A phenylalanine on one of the target's helices stood out in this site, met by side chains from both helices of a 77-residue minibinder. The target was a WXG100 family type VII secretion target from Amycolatopsis. All structures and binding effects here were predicted by computation, and none was measured.

Target sequence: MSYLEISTSPAEIRSLGDQIALNGADLAKLASAANSEHDQKVGPDMSVFGNDDLGKQFKPTYRGTPASTGVPGFDATNAGQFFASMKQIGDELGDLGGGLRSAIDTQMGAELDNDAEISKINPPA

Starting binder: MTSREKIEIILQDLKDILELSMKLTKKNKKKFKKLVKEYNDKSLEKDFKKIDKQFEDIEKKFEKTEKLIKMIFKVDD

Predicted structure:
Amino acid sequence: MSYLEISTSPAEIRSLGDQIALNGADLAKLASAANSEHDQKVGPDMSVFGNDDLGKQFKPTYRGTPASTGVPGFDATNAGQFFASMKQIGDELGDLGGGLRSAIDTQMGAELDNDAEISKINPPA
Amino acid sequence: MTSREKIEIILQDLKDILELSMKLTKKNKKKFKKLVKEYNDKSLEKDFKKIDKQFEDIEKKFEKTEKLIKMIFKVDD
């Protein structure tokens, strides 16, 4: 139906791209801030988990195996990898939203150029 | 507060962040697919397919990230 096609405008697609990009940036900021707050909660040597049987068992799982994931000068814990992954997802959503916006902006530019040429030949009555 | 309670708080924080992010991404993907179908423009078909693939790649990253939570909390989830 022609009205259904007209009701979905380039502006709506652009707005979705912008919204996705903003949501991606917000997620990346959230991941970074949550990583920092999480680090403070856990404390040096994972002191938050204590030294009872469960705490002692959990610390190696939380840390992971340094030989498999360790990089000098970086936090290679499983939690650190979790927050890094969430930040990457946020950044990728930002790229996706920007790509959607760029695609629609290119299409609108081509359509405006065509309208301008038609207006020169056949001025609106 | 017991070690178990502290671990559960940390686990819940990670789960909440992951669930919110997955929910938001799924909502955005549904809206994208609806608008692409309604817009129905062949000139943008390659761009829309690329974006759909980016959503799929993001969803795969969510699956990997969920496995990290399961690795952290093998004991009682």
């Amino acid at each position: 139906m022609s009205y259904l096609e007209i009701s979905t405008s380039p502006a709506e697609i652009r707005s979705l791209g912008d919204q996705i990009a903003l949501n991606g940036a917000d997620l990346a900021k959230l991941a970074s801030a949550a990583n920092s707050e999480h680090d403070q909660k856990v404390g040096p040597d994972m002191s938050v988990f204590g030294n009872d049987d469960l705490g002692k068992q959990f610390k190696p799982t939380y840390r992971g195996t340094p030989a498999s994931t360790g990089v000098p000068g970086f936090d290679a814990t499983n939690a650190g990898q979790f927050f890094a992954s969430m930040k990457q997802i946020g950044d990728e959503l930002g790229d996706l939203g920007g790509g959607l916006r760029s695609a629609i902006d290119t299409q609108m530019g081509a359509e405006l150029d065509n309208d301008a040429e038609i207006s020169k030949i056949n001025p609106p009555a | 507060m017991t070690s178990r309670e502290k671990i559960e708080i940390i686990l819940q924080d990670l789960k909440d962040i992951l669930e919110l992010s997955m929910k938001l991404t799924k909502k955005n993907k549904k809206k994208f697919k609806k608008l692409v179908k309604e817009y129905n423009d062949k000139s943008l078909e390659k761009d829309f397919k690329k974006i759909d693939k980016q959503f799929e790649d993001i969803e795969k990253k969510f699956e990997k990230t969920e496995k990290l939570i399961k690795m952290i909390f093998k004991v009682d989830d």

The first step combined binder mutations L14M, L24S and Y39L, and was predicted to impair binding severely. L14 had rested against that phenylalanine, target F82, and its neighbour F83. L24 had grazed target N23, and Y39 had covered target T8, P10, I13 and I104. The variant could not be placed reliably, and no single mutation could be blamed.

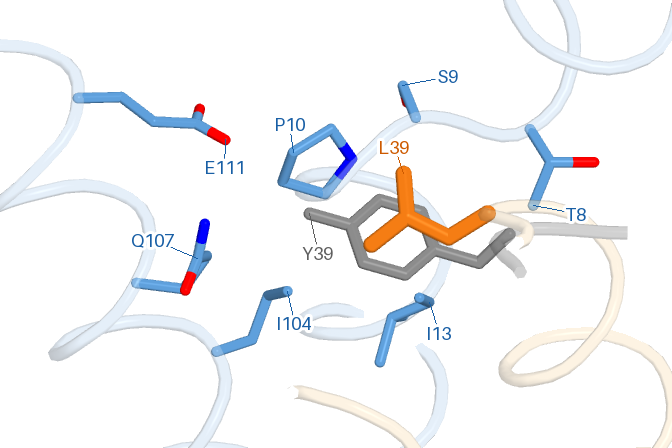
Y39L laid onto the earlier pose, with the old side chain gray, the new one orange, and target residues including T8, P10, I13 and I104 blue. These views use one predicted model apiece and draw its polar contacts as dashes; some don't hold up in repeat predictions, and the text doesn't count them.

E38K, on binder helix 1, left predicted binding about the same. A hydrogen bond to target T8 gave way to a salt bridge with target E12, apparently an even trade. The starting design was retained.

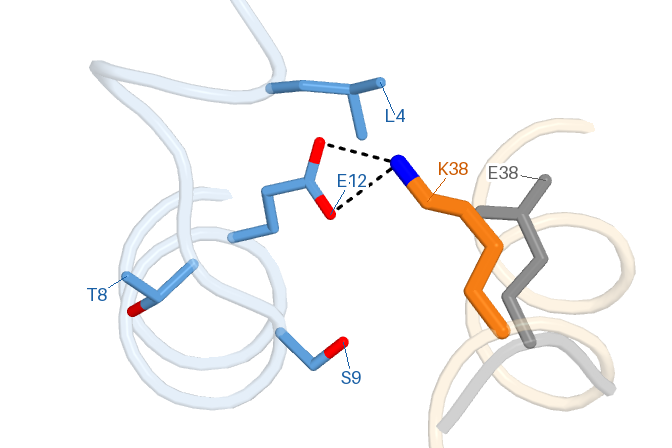
E38K beside target T8, S9 and E12.

I10Y, also on helix 1, was predicted to improve binding and gave the best design so far. The isoleucine had touched target H38, whereas the tyrosine found no consistent partner. Elsewhere, the backbone of binder I72 gained a hydrogen bond to target T61, while binder K6 and L18 lost contacts. These shifts did not clearly explain the gain.

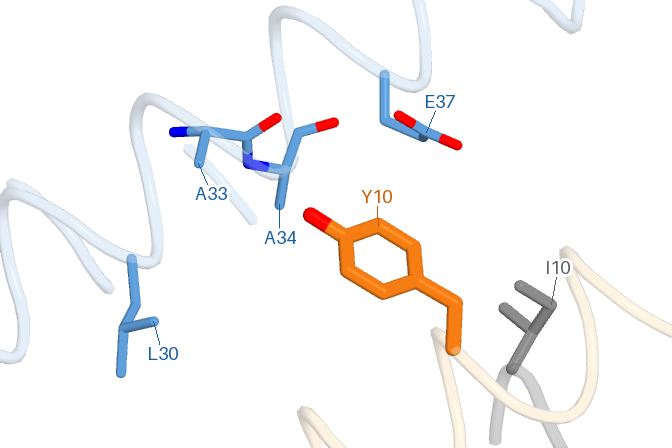
I10Y near target L30, A33, A34 and E37, with the old binder laid onto the new pose.

With L68M on helix 2, the design was predicted to bind worse. The side chain kept target F82 but exchanged Q81 for S85. Branched leucine may have fitted this spot better than flexible methionine, and it stayed.

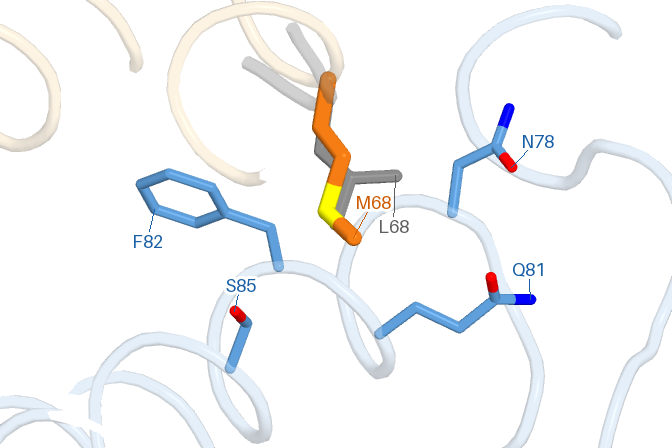
L68M among target N78, Q81, F82 and S85.

L24Y was predicted to impair binding and was dropped. Leucine and tyrosine alike only brushed target N23 from helix 1, so the ring added no packing, but the contacts left the penalty unexplained.

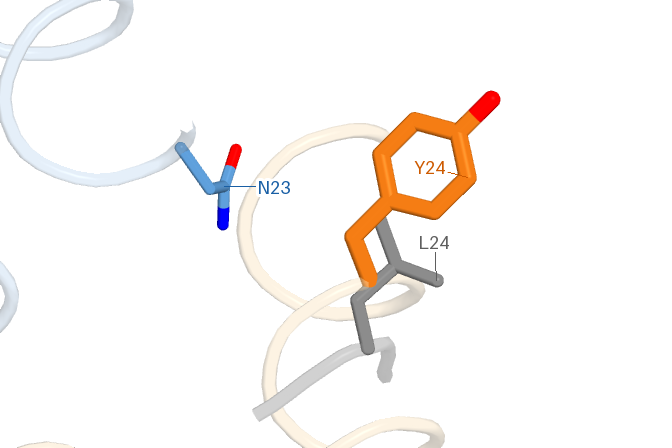
L24Y opposite target N23.

The next step joined T25W, I58T and I72Y, and the variant was predicted to bind far worse. T25 had scarcely reached target L93. On helix 2, I58 had lain against target E92, L93 and L96, and I72 against target F58, Y62 and N78. No dependable complex emerged. Crowding by tryptophan or a polar threonine among leucines could have contributed, but neither was tested alone.

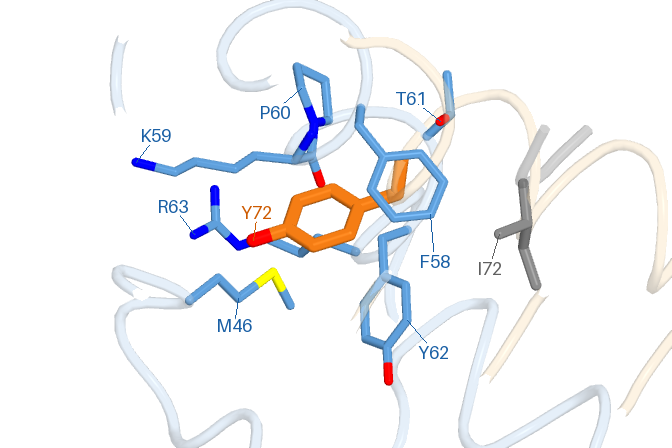
I72Y laid onto the earlier pose, near target F58, T61 and Y62.

Together, Y10M, E38L and T65G were predicted to impair binding greatly. M10 reached target H38, K41 and F49, and L38 met target I6 and T8. Glycine, however, gave up the threonine's hydrogen bond to target S85 and most of its contact with F82. Since glycine also tends to destabilize helices, T65G was a plausible but unproven cause. None of the three was kept.

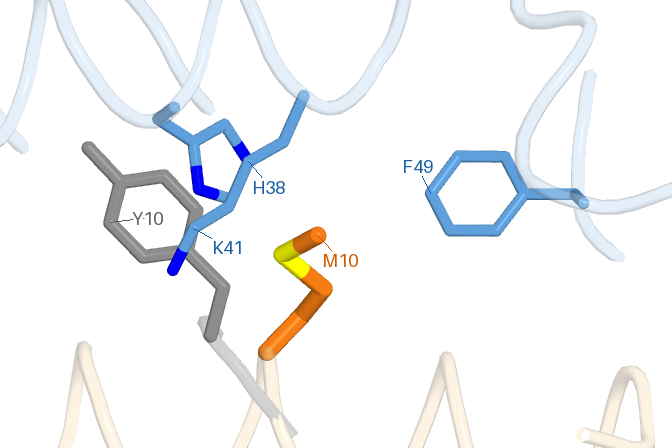
Y10M with target H38, K41 and F49, the old binder laid onto the new pose.

The L14F variant was predicted to bind better. Leucine had contacted target F82 and F83; phenylalanine kept both and extended to H38, Y62 and A79. The larger ring probably filled this aromatic pocket more completely. Binder Y10 also gained contact with target V42, though the hydrogen bond to target T61 disappeared. The best design so far now carried I10Y and L14F.

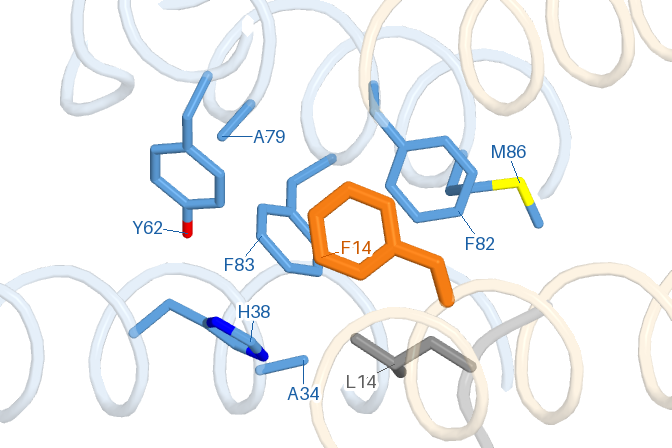
L14F among target H38, Y62, A79, F82 and F83.

I17L made little difference to predicted binding and was not adopted at this step. The helix 1 side chain stayed on target M86 and moved from L30 to F83, seemingly swapping one hydrophobic contact for a comparable one.

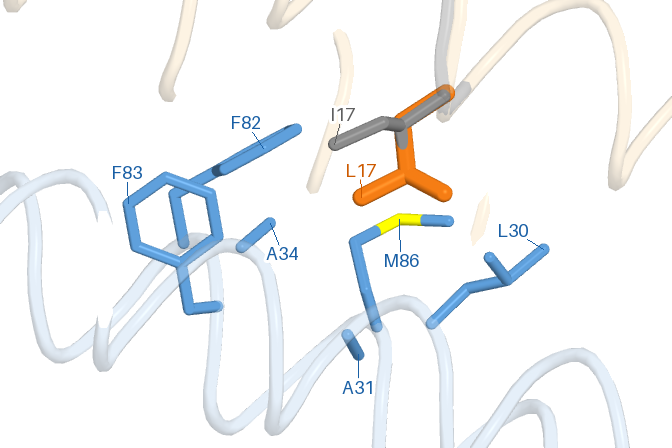
I17L near target L30, F83 and M86.

For D47I, early in helix 2, the prediction was worse binding, so aspartate remained. Both residues touched target A103, leaving no local explanation. Farther away, binder F14 lost target H38 and A79 while gaining A34, and binder I7 lost target L54, suggesting a less favorable seating of the binder.

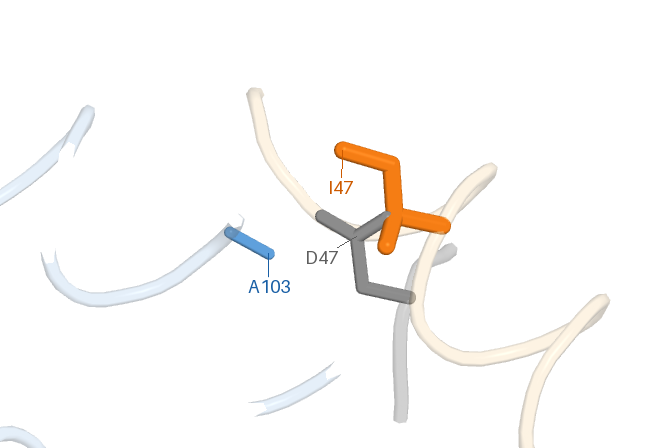
D47I beside target A103.

K31M, F32K and I51M were jointly predicted to impair binding heavily, and were discarded without yielding a trustworthy placement. K31 had touched target L16 and hydrogen-bonded to Q19. F32 and I51 had shared target L100, with I51 also reaching target L96. A charged lysine in that hydrophobic patch might have been costly, although the step did not isolate it.

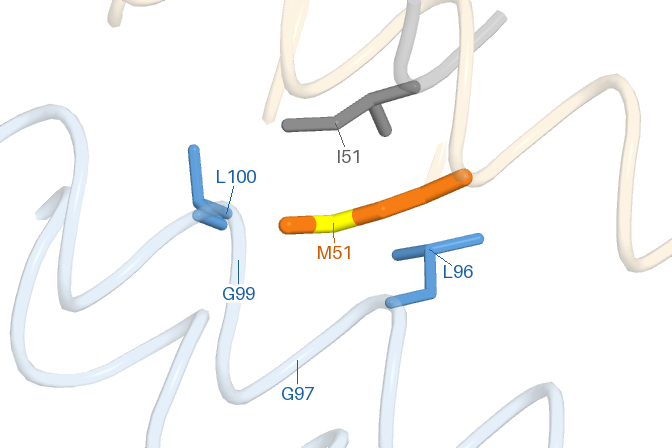
I51M laid onto the earlier pose, near target L96, G99 and L100.

A variant with S21A, E38F and D47S was predicted to bind far worse. S21 had sat against target L27, E38 had hydrogen-bonded to target T8, and D47 had touched target A103. The new arrangement was too uncertain to reveal what replaced those contacts, and the best design so far stood.

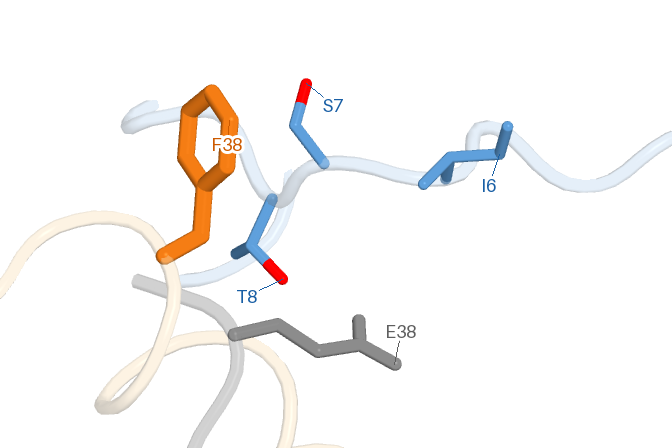
E38F laid onto the earlier pose, alongside target I6, S7 and T8.

K6T, I17L and D76L, made together, were predicted to improve binding, and all were carried forward. T6 settled against target F49, which lysine had only skimmed. L17 again traded target L30 for F83, and L76 lightly touched target L54, where aspartate had lacked a stable partner. Binder V75 gained target Q57, and the backbone of binder I72 regained its bond to target T61. Because I17L alone had been neutral, the benefit probably involved one or both of the other mutations.

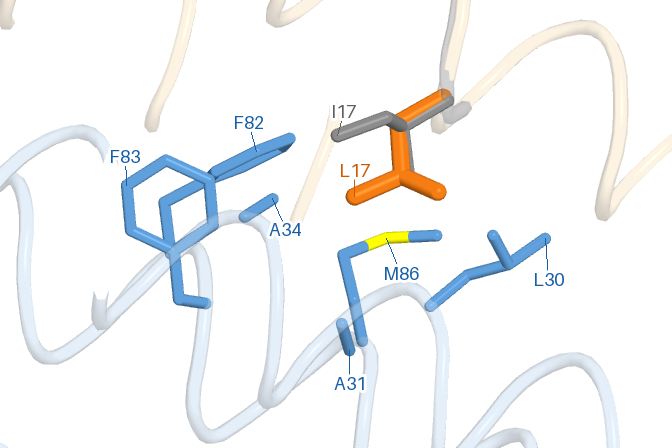
I17L with target L30, A34, F83 and M86.

L17V was predicted to impair binding sharply, and leucine was kept. Valine held target M86 but touched L30 instead of F83. Isoleucine had shown those same partners while matching leucine, so losing F83 was not a sufficient explanation. More likely, valine, one carbon smaller than either, left the space underfilled.

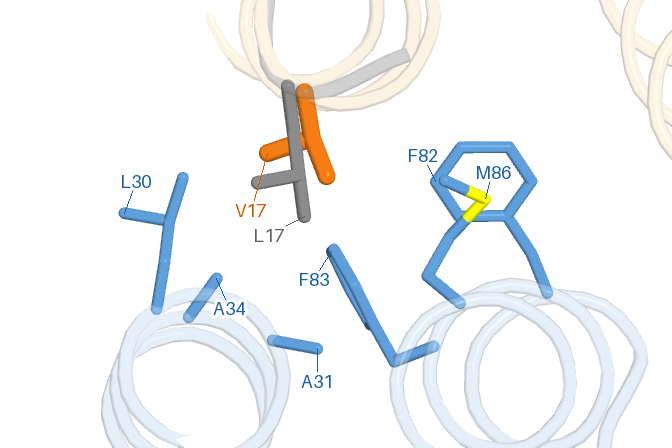
L17V near target L30, F83 and M86.

The combination of Y39F, F62V and I72W left predicted binding essentially level and was set aside. F39 added target T8 and I104 to the tyrosine's contacts, V62 still met target I89, and W72 spread onto target A79 and F82. Meanwhile, binder L18 lost target M86 and binder L24 lost target L27. Gains and losses may have cancelled.

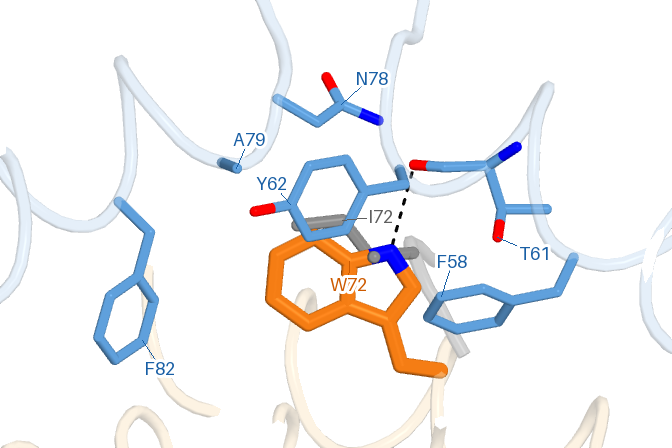
I72W among target F58, T61, Y62, N78, A79 and F82.

With E38N, the design was predicted to bind about as well as before. Glutamate had only a glancing contact with target E5, while asparagine touched target I6 and formed a backbone-to-backbone hydrogen bond with T8. As with E38K, new contacts at this edge seemed to matter little, and E38 stayed.

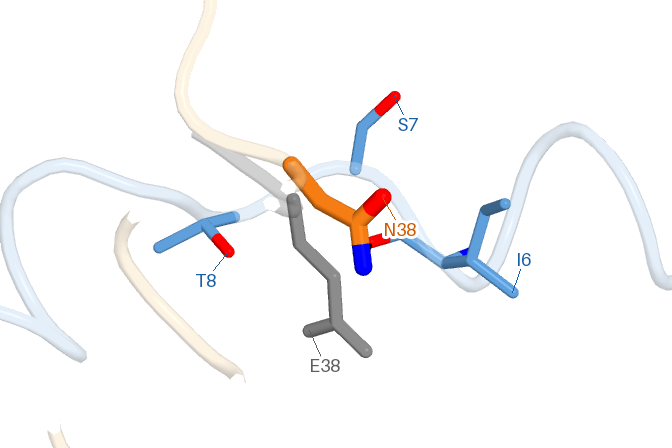
E38N alongside target I6, S7 and T8.

S3T, at the start of helix 1, had no appreciable effect on predicted binding and was not retained. Threonine preserved the hydrogen bond to target D52 and added packing against D52 and L54, perhaps offsetting the loss of serine's bond to the backbone of target F49.

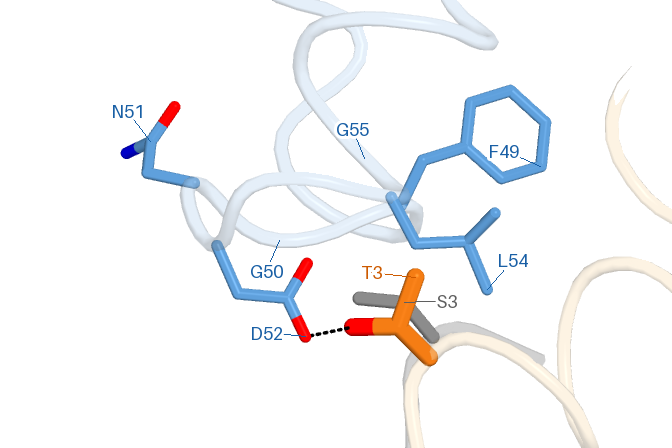
S3T beside target F49, D52 and L54.

The best design overall carried K6T, I10Y, L14F, I17L and D76L. It was predicted to bind far better than the start, with a confidently modelled interface.

Final binder: MTSRETIEIYLQDFKDLLELSMKLTKKNKKKFKKLVKEYNDKSLEKDFKKIDKQFEDIEKKFEKTEKLIKMIFKVLD

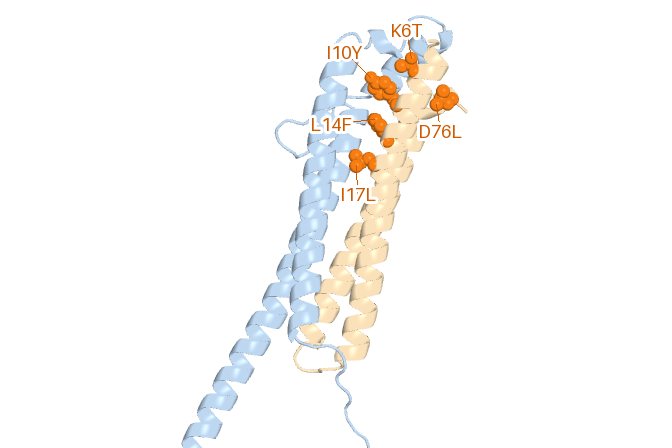
The whole final complex, with the target pale blue, the binder pale orange and the side chains that differ from the start as orange spheres.

The predictions favored a long hydrophobic face built from both binder helices. Around target F82, F83 and M86, they preferred phenylalanine at binder position 14 and leucine or isoleucine at 17. Tyrosine outranked isoleucine at 10, and in the final model it lay against target H38, V42 and F49. Binder F32, I51 and I58 continued the face along target L100, L96 and L93, while binder S3, K31 and T65 supplied hydrogen bonds. Apart from S3, these were changed only in groups, so their individual importance remained uncertain, as did that of T6 and L76.

Binder position 38 tolerated lysine or asparagine, and position 3 tolerated threonine. The predictions disfavored valine at 17 most strongly among the single mutations, along with methionine at 68, tyrosine at 24 and isoleucine at 47. More tentatively, they argued against glycine at 65 and against charged or polar side chains at 32 and 58. Extra contacts alone did not ensure better predicted binding: the clearest case for a larger side chain was the aromatic pocket around position 14.